Client: The target is the type I restriction enzyme R protein N-terminal domain-containing protein from the Patescibacteria group.

Target sequence: MINQTEIEFSRNLIKGKIAEVIFEQMMREEKRYTIIPFGYEHTMPMLAQYQHLVEIKHIIKNISEAPDFVLISEDKSKLFLVEIKYQSKLNIDKLKDHANKLLGKWECPWLFVVTPKGFYCGMSDWILKENSINELSENWVTKERQSKYLKLLKEFEK

Starting minibinder: MEEVRRYIKRLVGYIPPEDRVRVLTQHKRDRERAAREAEGSNPSLAAHFRAVAELVQGLIEEVRRQ

Co-folded model of the target and the binder:
């Protein structure tokens, strides 16, 4: 019965959404970063009246495919494009596929990966070059805060 | 479909109240886009995504009443 497969698929997409919520809250709790949801669609209705123009259609499509967040560093000197992924088990090959797609459209976005065992992050080109992704540094988010949000993820998944 | 509703309601409980409409609206729009992308190749999946989008709209309305 296809309904069970579709239900599983929808659950996996919701896991992606909880990963984004966790990232946003965890980074904001550090109180050192500015986190901006990117590609927020409240401007899309204003642009919809111009969709018949070919150039606008392309722009709307690019906006809708933007990475999940913009992260601005503590000293305000750097801006990062961040794409959030959930994986039940870390899968480097799949991350490389994501990295390849992102590099074709955006300047070297970061991948932030949420798993039940921990958080990982890395630049798209690093993941492709080194065939790996590093654990989230405690210098960026304290171990205590990482543990707190990992516990919340596990509670969500129970 | 009731199982999907329960799971999304569970997600809402983890979202700060001031962010709930924003996050649910983004999810609804993602489902609508996915439905359009699947229409030609997988009509059954497209119909499922549209049903989920309508379910999420109902949840948005519930959240706004709170």

All structures and binding effects here are computed estimates, untested by experiment.

Is the minibinder's p.Glu3Tyr variant a stronger binder?

Consultant: No, it's predicted to be weaker. Glu3, in the binder's first helix, lies against target Ile7 and forms a salt bridge with target Arg11. Tyrosine cannot supply that negative charge, which may be why the variant has no reliable placement on the target. The starting design remains the parent.

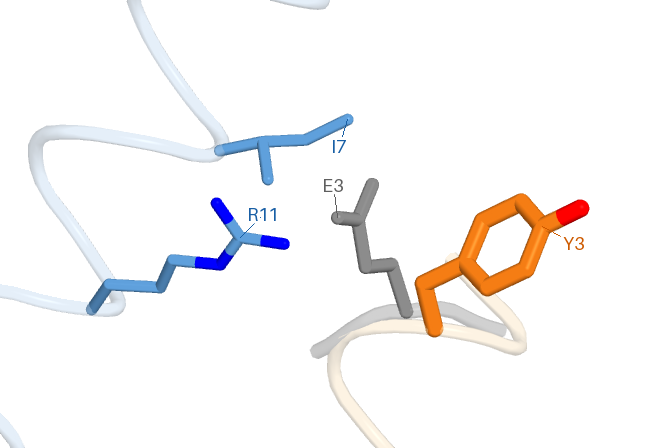
p.Glu3Tyr overlaid on the parent's pose near target Ile7 and Arg11, with the old side chain gray, the new one orange and target residues blue. Throughout, dashed lines are the polar contacts of just the one model drawn; some don't hold up in repeat predictions, and the text doesn't count them.

Client: How does p.Arg10Trp affect the thermodynamic favourability of binding?

Consultant: It's predicted to go down. Arg10, also in helix 1, hydrogen-bonds to the backbone of target Glu155, Phe156 and Lys158 and rests against Phe156. Tryptophan probably cannot match arginine's flexible reach and multiple donors, though its own contacts are uncertain. The parent stays.

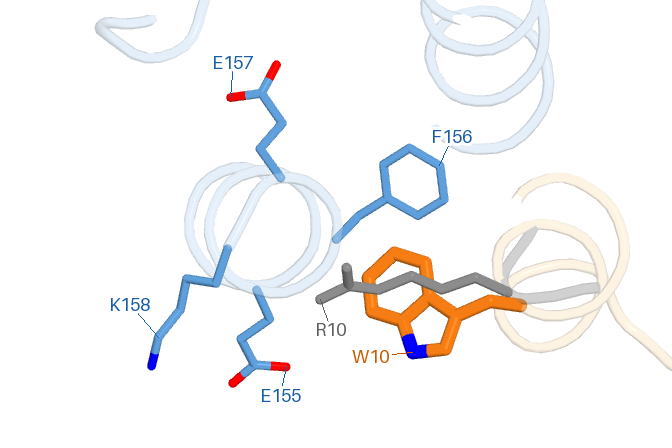
p.Arg10Trp overlaid on the parent's pose, beside target Glu155, Phe156 and Lys158.

Client: Describe how a variant with p.Tyr7Met, p.Gln26Glu and p.Asp30Glu binds compared with the parent.

Consultant: It's predicted to bind far more tightly, and becomes the parent. In helix 2, binder position 26 trades a hydrogen bond to target Glu41 for a salt bridge with Lys17 and packing against Glu41 and His42. Binder Glu30 keeps aspartate's bridge to that same lysine and adds packing against Glu41. In helix 1, Met7 retains contact with target Arg11 and Ile14 but loses Phe156.

Two carboxylates around Lys17 plausibly outweigh repulsion from the target's nearby Glu20 and Glu41, but this step cannot credit any single mutation.

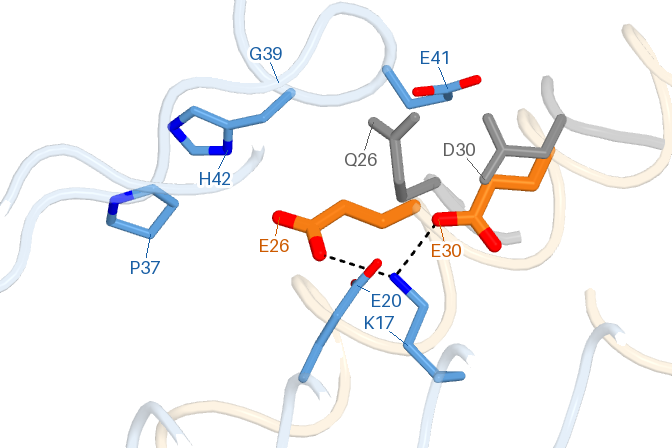
p.Gln26Glu and p.Asp30Glu with target Lys17, Glu20, Glu41 and His42.

Client: Does p.Tyr14Trp make a stronger binder?

Consultant: No, a far weaker one is predicted, so it is dropped. Tyr14, ending helix 1, nestles against target Ile18, Leu152 and Phe156, with backbone-mediated hydrogen bonds to Gln25 and Phe156. Tryptophan touches Val21, Ile22 and Phe156 and loses both bonds, suggesting that the larger ring cannot sit in the same place.

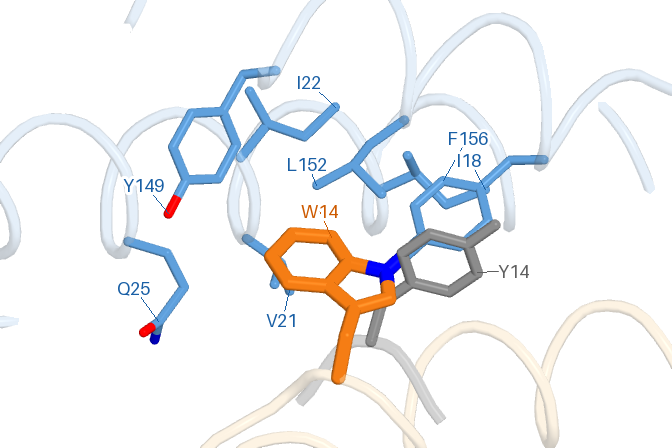
p.Tyr14Trp among target Ile18, Val21, Ile22, Leu152 and Phe156.

Client: What happens to the favourability of binding with p.Arg22Asn?

Consultant: It falls sharply in the prediction, and the parent stays. Arg22 in helix 2 pairs with target Glu24 and touches His42, despite the like charge of target Arg28 nearby. Short, neutral asparagine cannot make that salt bridge, a likely reason no dependable complex emerges.

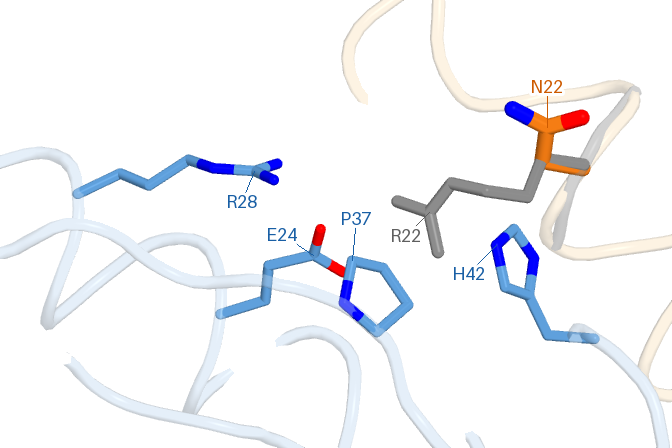
p.Arg22Asn overlaid on the parent's pose, near target Glu24, Arg28 and His42.

Client: How does binding with p.Tyr14Ala, p.Val23Leu and p.Arg29Phe compare with the parent's?

Consultant: It's expected to be far weaker, so none is kept. Alanine removes the ring that meets the target's hydrophobic patch. In the parent's helix 2, Val23 touches target Lys17, while Arg29 hydrogen-bonds to the Glu41 backbone and lies against Pro45. The variant's placement is unresolved, and any of the three mutations could be responsible.

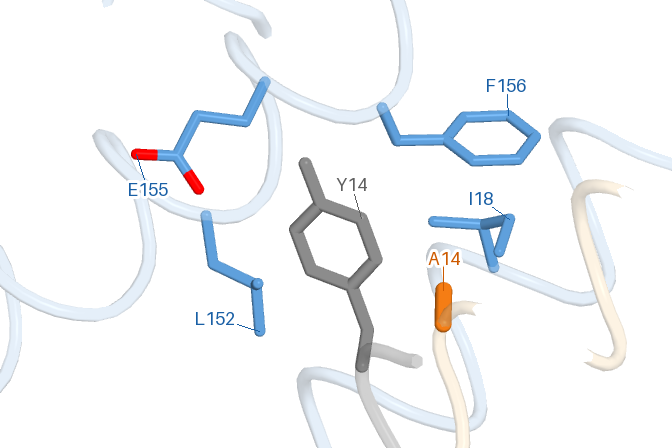
p.Tyr14Ala with target Ile18, Leu152 and Phe156.

Client: Is the p.His48Glu variant a stronger binder?

Consultant: No, it's predicted to be much weaker, and histidine stays. His48 in helix 3 hydrogen-bonds to target Ser10 and the backbone of Glu6. The variant has no trustworthy pose, but a negative charge so close to Glu6 would plausibly be repelled.

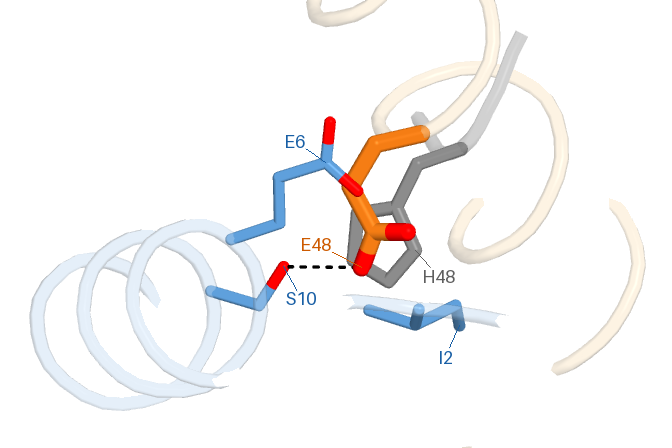
p.His48Glu with target Ile2, Glu6 and Ser10.

Client: How do p.Met1Tyr, p.His27Met and p.Arg36His together affect the favourability of binding?

Consultant: The computed favourability goes down, so the parent stands. Binder position 27, in helix 2, keeps target Leu13 but exchanges Ile14 for Lys17. Positions 1 and 36 have little or no target contact before or after. Elsewhere, binder Tyr14 loses its hydrogen bond to Phe156, and Ile15 and Arg29 lose some packing, though Leu11 gains some. These scattered losses may explain the decline.

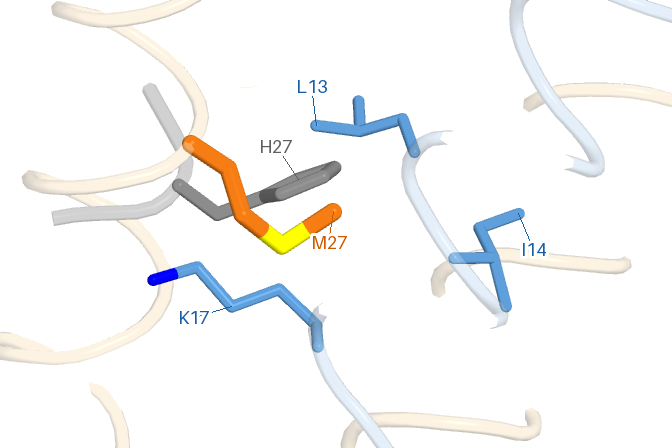
p.His27Met with target Leu13, Ile14 and Lys17.

Client: Describe how the p.Glu30Arg variant binds relative to the parent.

Consultant: Far more weakly, by prediction, and it is discarded. Binder Glu30 forms a salt bridge with target Lys17, and arginine would put a positive charge there instead. The neighbouring target acids, Glu20 and Glu41, apparently do not compensate, and no clear binding mode appears.

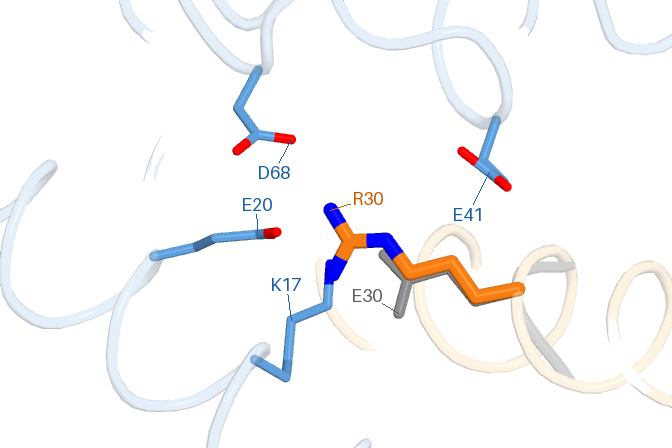
p.Glu30Arg overlaid on the parent's pose, near target Lys17, Glu20 and Glu41.

Client: Does p.Glu30Asp give a stronger binder?

Consultant: No, predicted binding is far weaker, so Glu30 stays. This reversion keeps the charge but shortens the side chain by one carbon, and the pose becomes uncertain. Aspartate does reach target Lys17 in the starting design, so the inference is that glutamate's length gives a better fit, at least alongside binder Met7 and Glu26.

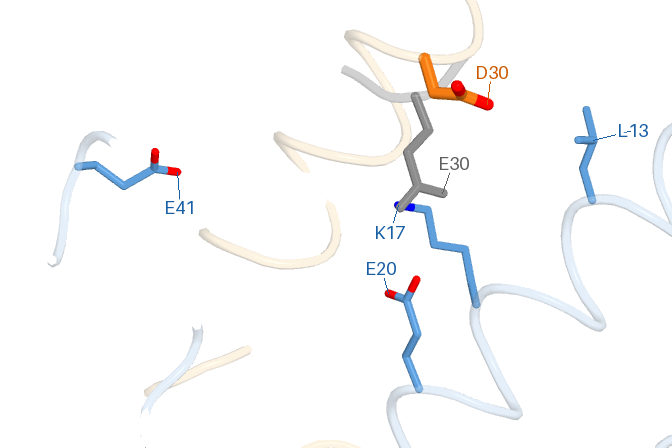
p.Glu30Asp with target Leu13, Lys17, Glu20 and Glu41.

Client: How does the favourability of binding respond to p.Leu11Ile?

Consultant: It's predicted to drop steeply, and leucine is retained. Leu11 in helix 1 fits against target Lys17, Ile18 and Phe156. Isoleucine is similarly hydrophobic but branches nearer the backbone, so shape probably matters, although the variant cannot be placed well enough to show how.

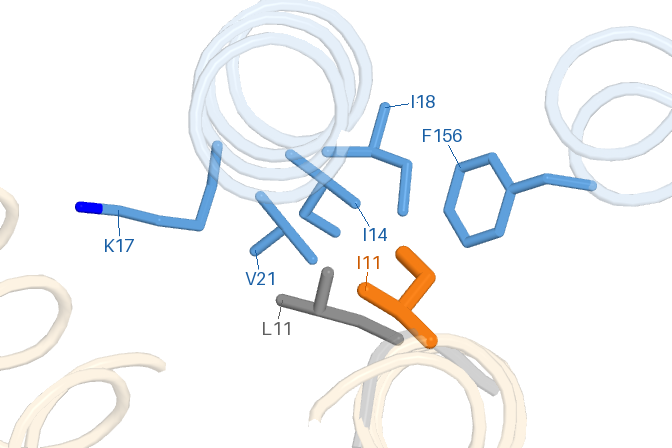
p.Leu11Ile overlaid on the parent's pose, near target Lys17, Ile18 and Phe156.

Client: How does a variant with p.His27Trp, p.Glu30Asp and p.Arg31Tyr compare with the parent?

Consultant: It's modelled as binding far more weakly, and is set aside. In the parent's helix 2, His27 touches target Leu13 and Ile14, Glu30 pairs with Lys17, and Arg31 hydrogen-bonds to Ser10. The new contacts are unclear. Since p.Glu30Asp alone is very damaging, this step says little about the other two.

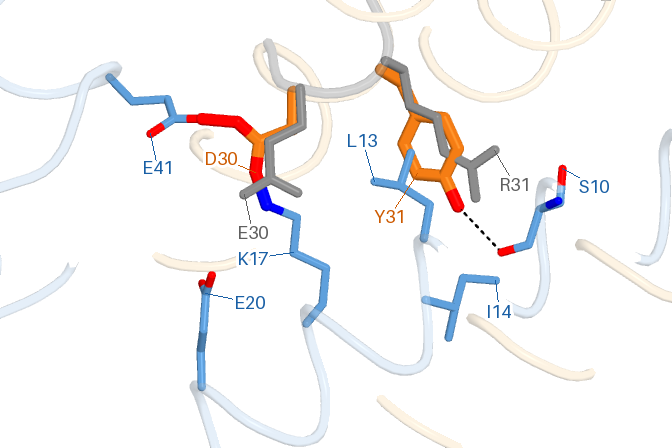
p.Arg31Tyr and p.Glu30Asp with target Ser10, Leu13, Lys17 and Glu41.

Client: Do p.Val23Gln, p.Glu26Tyr and p.Arg31Met make a stronger binder?

Consultant: No, a much weaker one is expected, and the parent stays. These helix 2 mutations replace a hydrophobic neighbour of target Lys17, remove one of its salt-bridge partners and take away the arginine that bonds to target Ser10. No convincing pose results, and their shares cannot be separated.

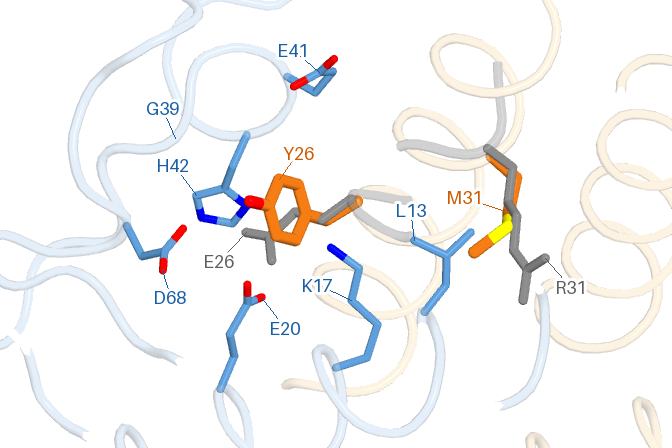
p.Glu26Tyr and p.Arg31Met with target Leu13, Lys17, Glu41 and His42.

Client: How is the thermodynamic favourability of binding affected by p.Val63Ala?

Consultant: It's predicted to go up, making this the new parent. Neither residue at this helix 3 position makes lasting contact with the target, and binder His48 loses its hydrogen bond to the target's Glu6 backbone. The contacts don't explain the gain.

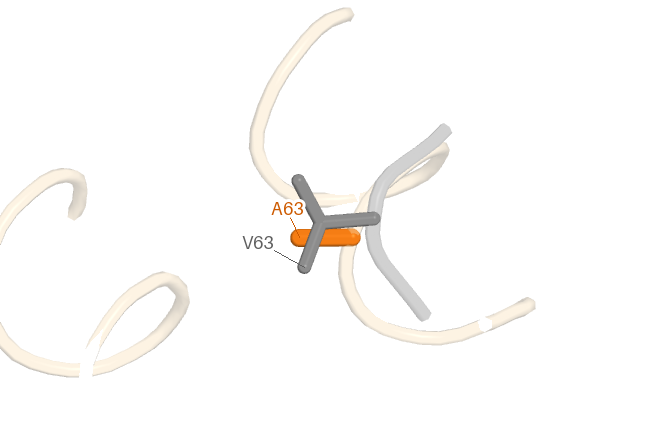
p.Val63Ala, with no target residue close enough to draw.

Client: Describe how p.Arg31Tyr alone changes binding relative to this parent.

Consultant: Predicted binding is tighter, and the mutation is carried forward. Tyrosine gives up arginine's hydrogen bonds to target Ser10 but still lies against Ser10 and Leu13. Binder Glu3 and Val4 gain contact with target Ile7, and His27 with Lys17, while binder Glu30, His48 and Phe49 each lose some packing. An aromatic ring may suit the surface around Leu13 and let the helices settle differently.

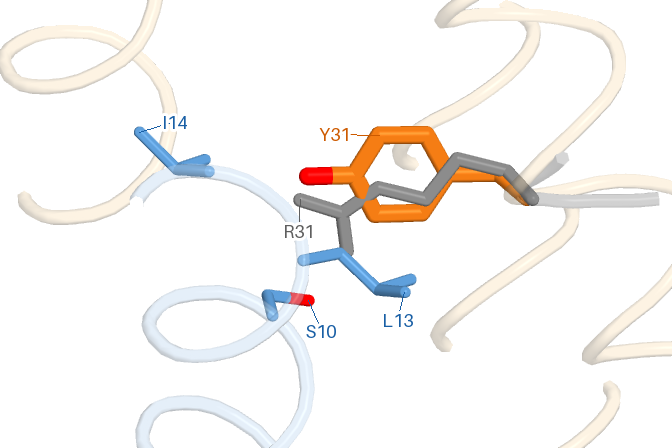
p.Arg31Tyr with target Ser10, Leu13 and Ile14.

Client: Is a variant with p.Met7Leu, p.Arg10Glu and p.Val56Leu a stronger binder?

Consultant: No, it's predicted to be weaker and is not kept. Binder Leu7 adds contact with target Phe156, and position 56 in helix 3 stays off the interface. Glu10 still touches Phe156 but loses arginine's hydrogen bonds to the target backbone. That loss may outweigh new bonds from binder Tyr14 and Tyr31, consistent with p.Arg10Trp, though it isn't isolated here.

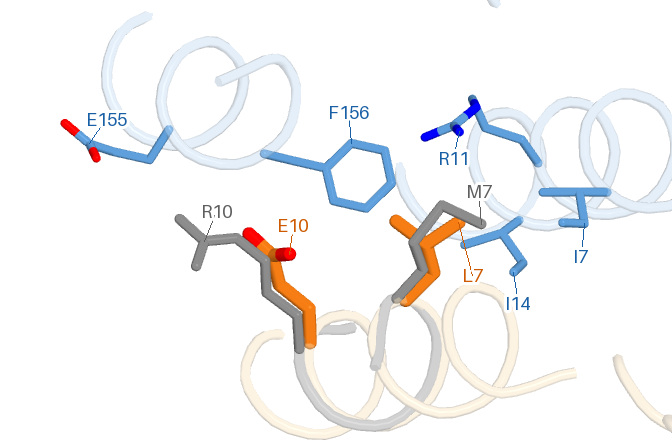
p.Met7Leu and p.Arg10Glu with target Arg11, Ile14, Glu155 and Phe156.

Client: What do p.Met7Glu, p.Thr25Ser and p.Asn42Asp do to the favourability of binding?

Consultant: They lower it greatly in the prediction, so the parent stands. Binder Met7 rests against target Arg11 and Ile14, whereas glutamate only grazes them, and binder Arg22 loses contact with His42. Positions 25, in helix 2, and 42, in a loop, have no persistent target contact. Lost hydrophobic packing at position 7 is a plausible cause, but the others could act indirectly.

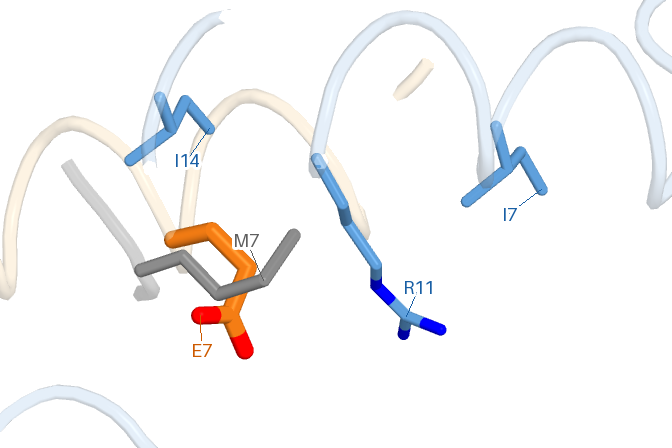
p.Met7Glu with target Ile7, Arg11 and Ile14.

Client: Which design is best overall?

Consultant: The one carrying p.Tyr7Met, p.Gln26Glu, p.Asp30Glu, p.Arg31Tyr and p.Val63Ala. It is predicted to bind far better than the start, with a confidently modelled interface.

Its sequence is: MEEVRRMIKRLVGYIPPEDRVRVLTEHKREYERAAREAEGSNPSLAAHFRAVAELVQGLIEEARRQ

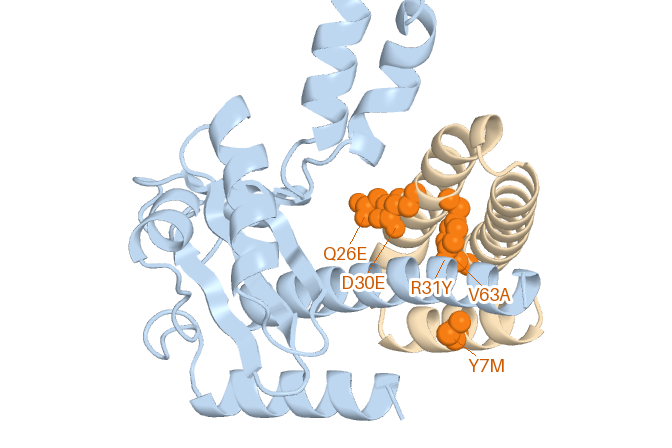
The final complex, with the target pale blue, the binder pale orange and side chains that differ from the start as orange spheres.

Client: What does this target want from a binder?

Consultant: In binder helix 2, the predictions favour glutamates at 26 and 30 around target Lys17, with the clearest evidence at 30, where both shortening and charge reversal are costly. They also favour Arg22 opposite target Glu24, and Tyr31 against Ser10 and Leu13.

In helix 1, they favour Leu11 and Tyr14 on the target's Ile18 and Phe156 patch, probably a hydrophobic residue at 7, Glu3 beside target Arg11, and Arg10 donating hydrogen bonds to the target backbone. In helix 3, they prefer His48 near target Glu6 and Ser10 and, for unclear reasons, Ala63.

They argue against removing the salt bridges, placing an acid at 48, or assuming that similar side chains are interchangeable: isoleucine at 11, tryptophan at 14 and aspartate at 30 each sharply weaken predicted binding.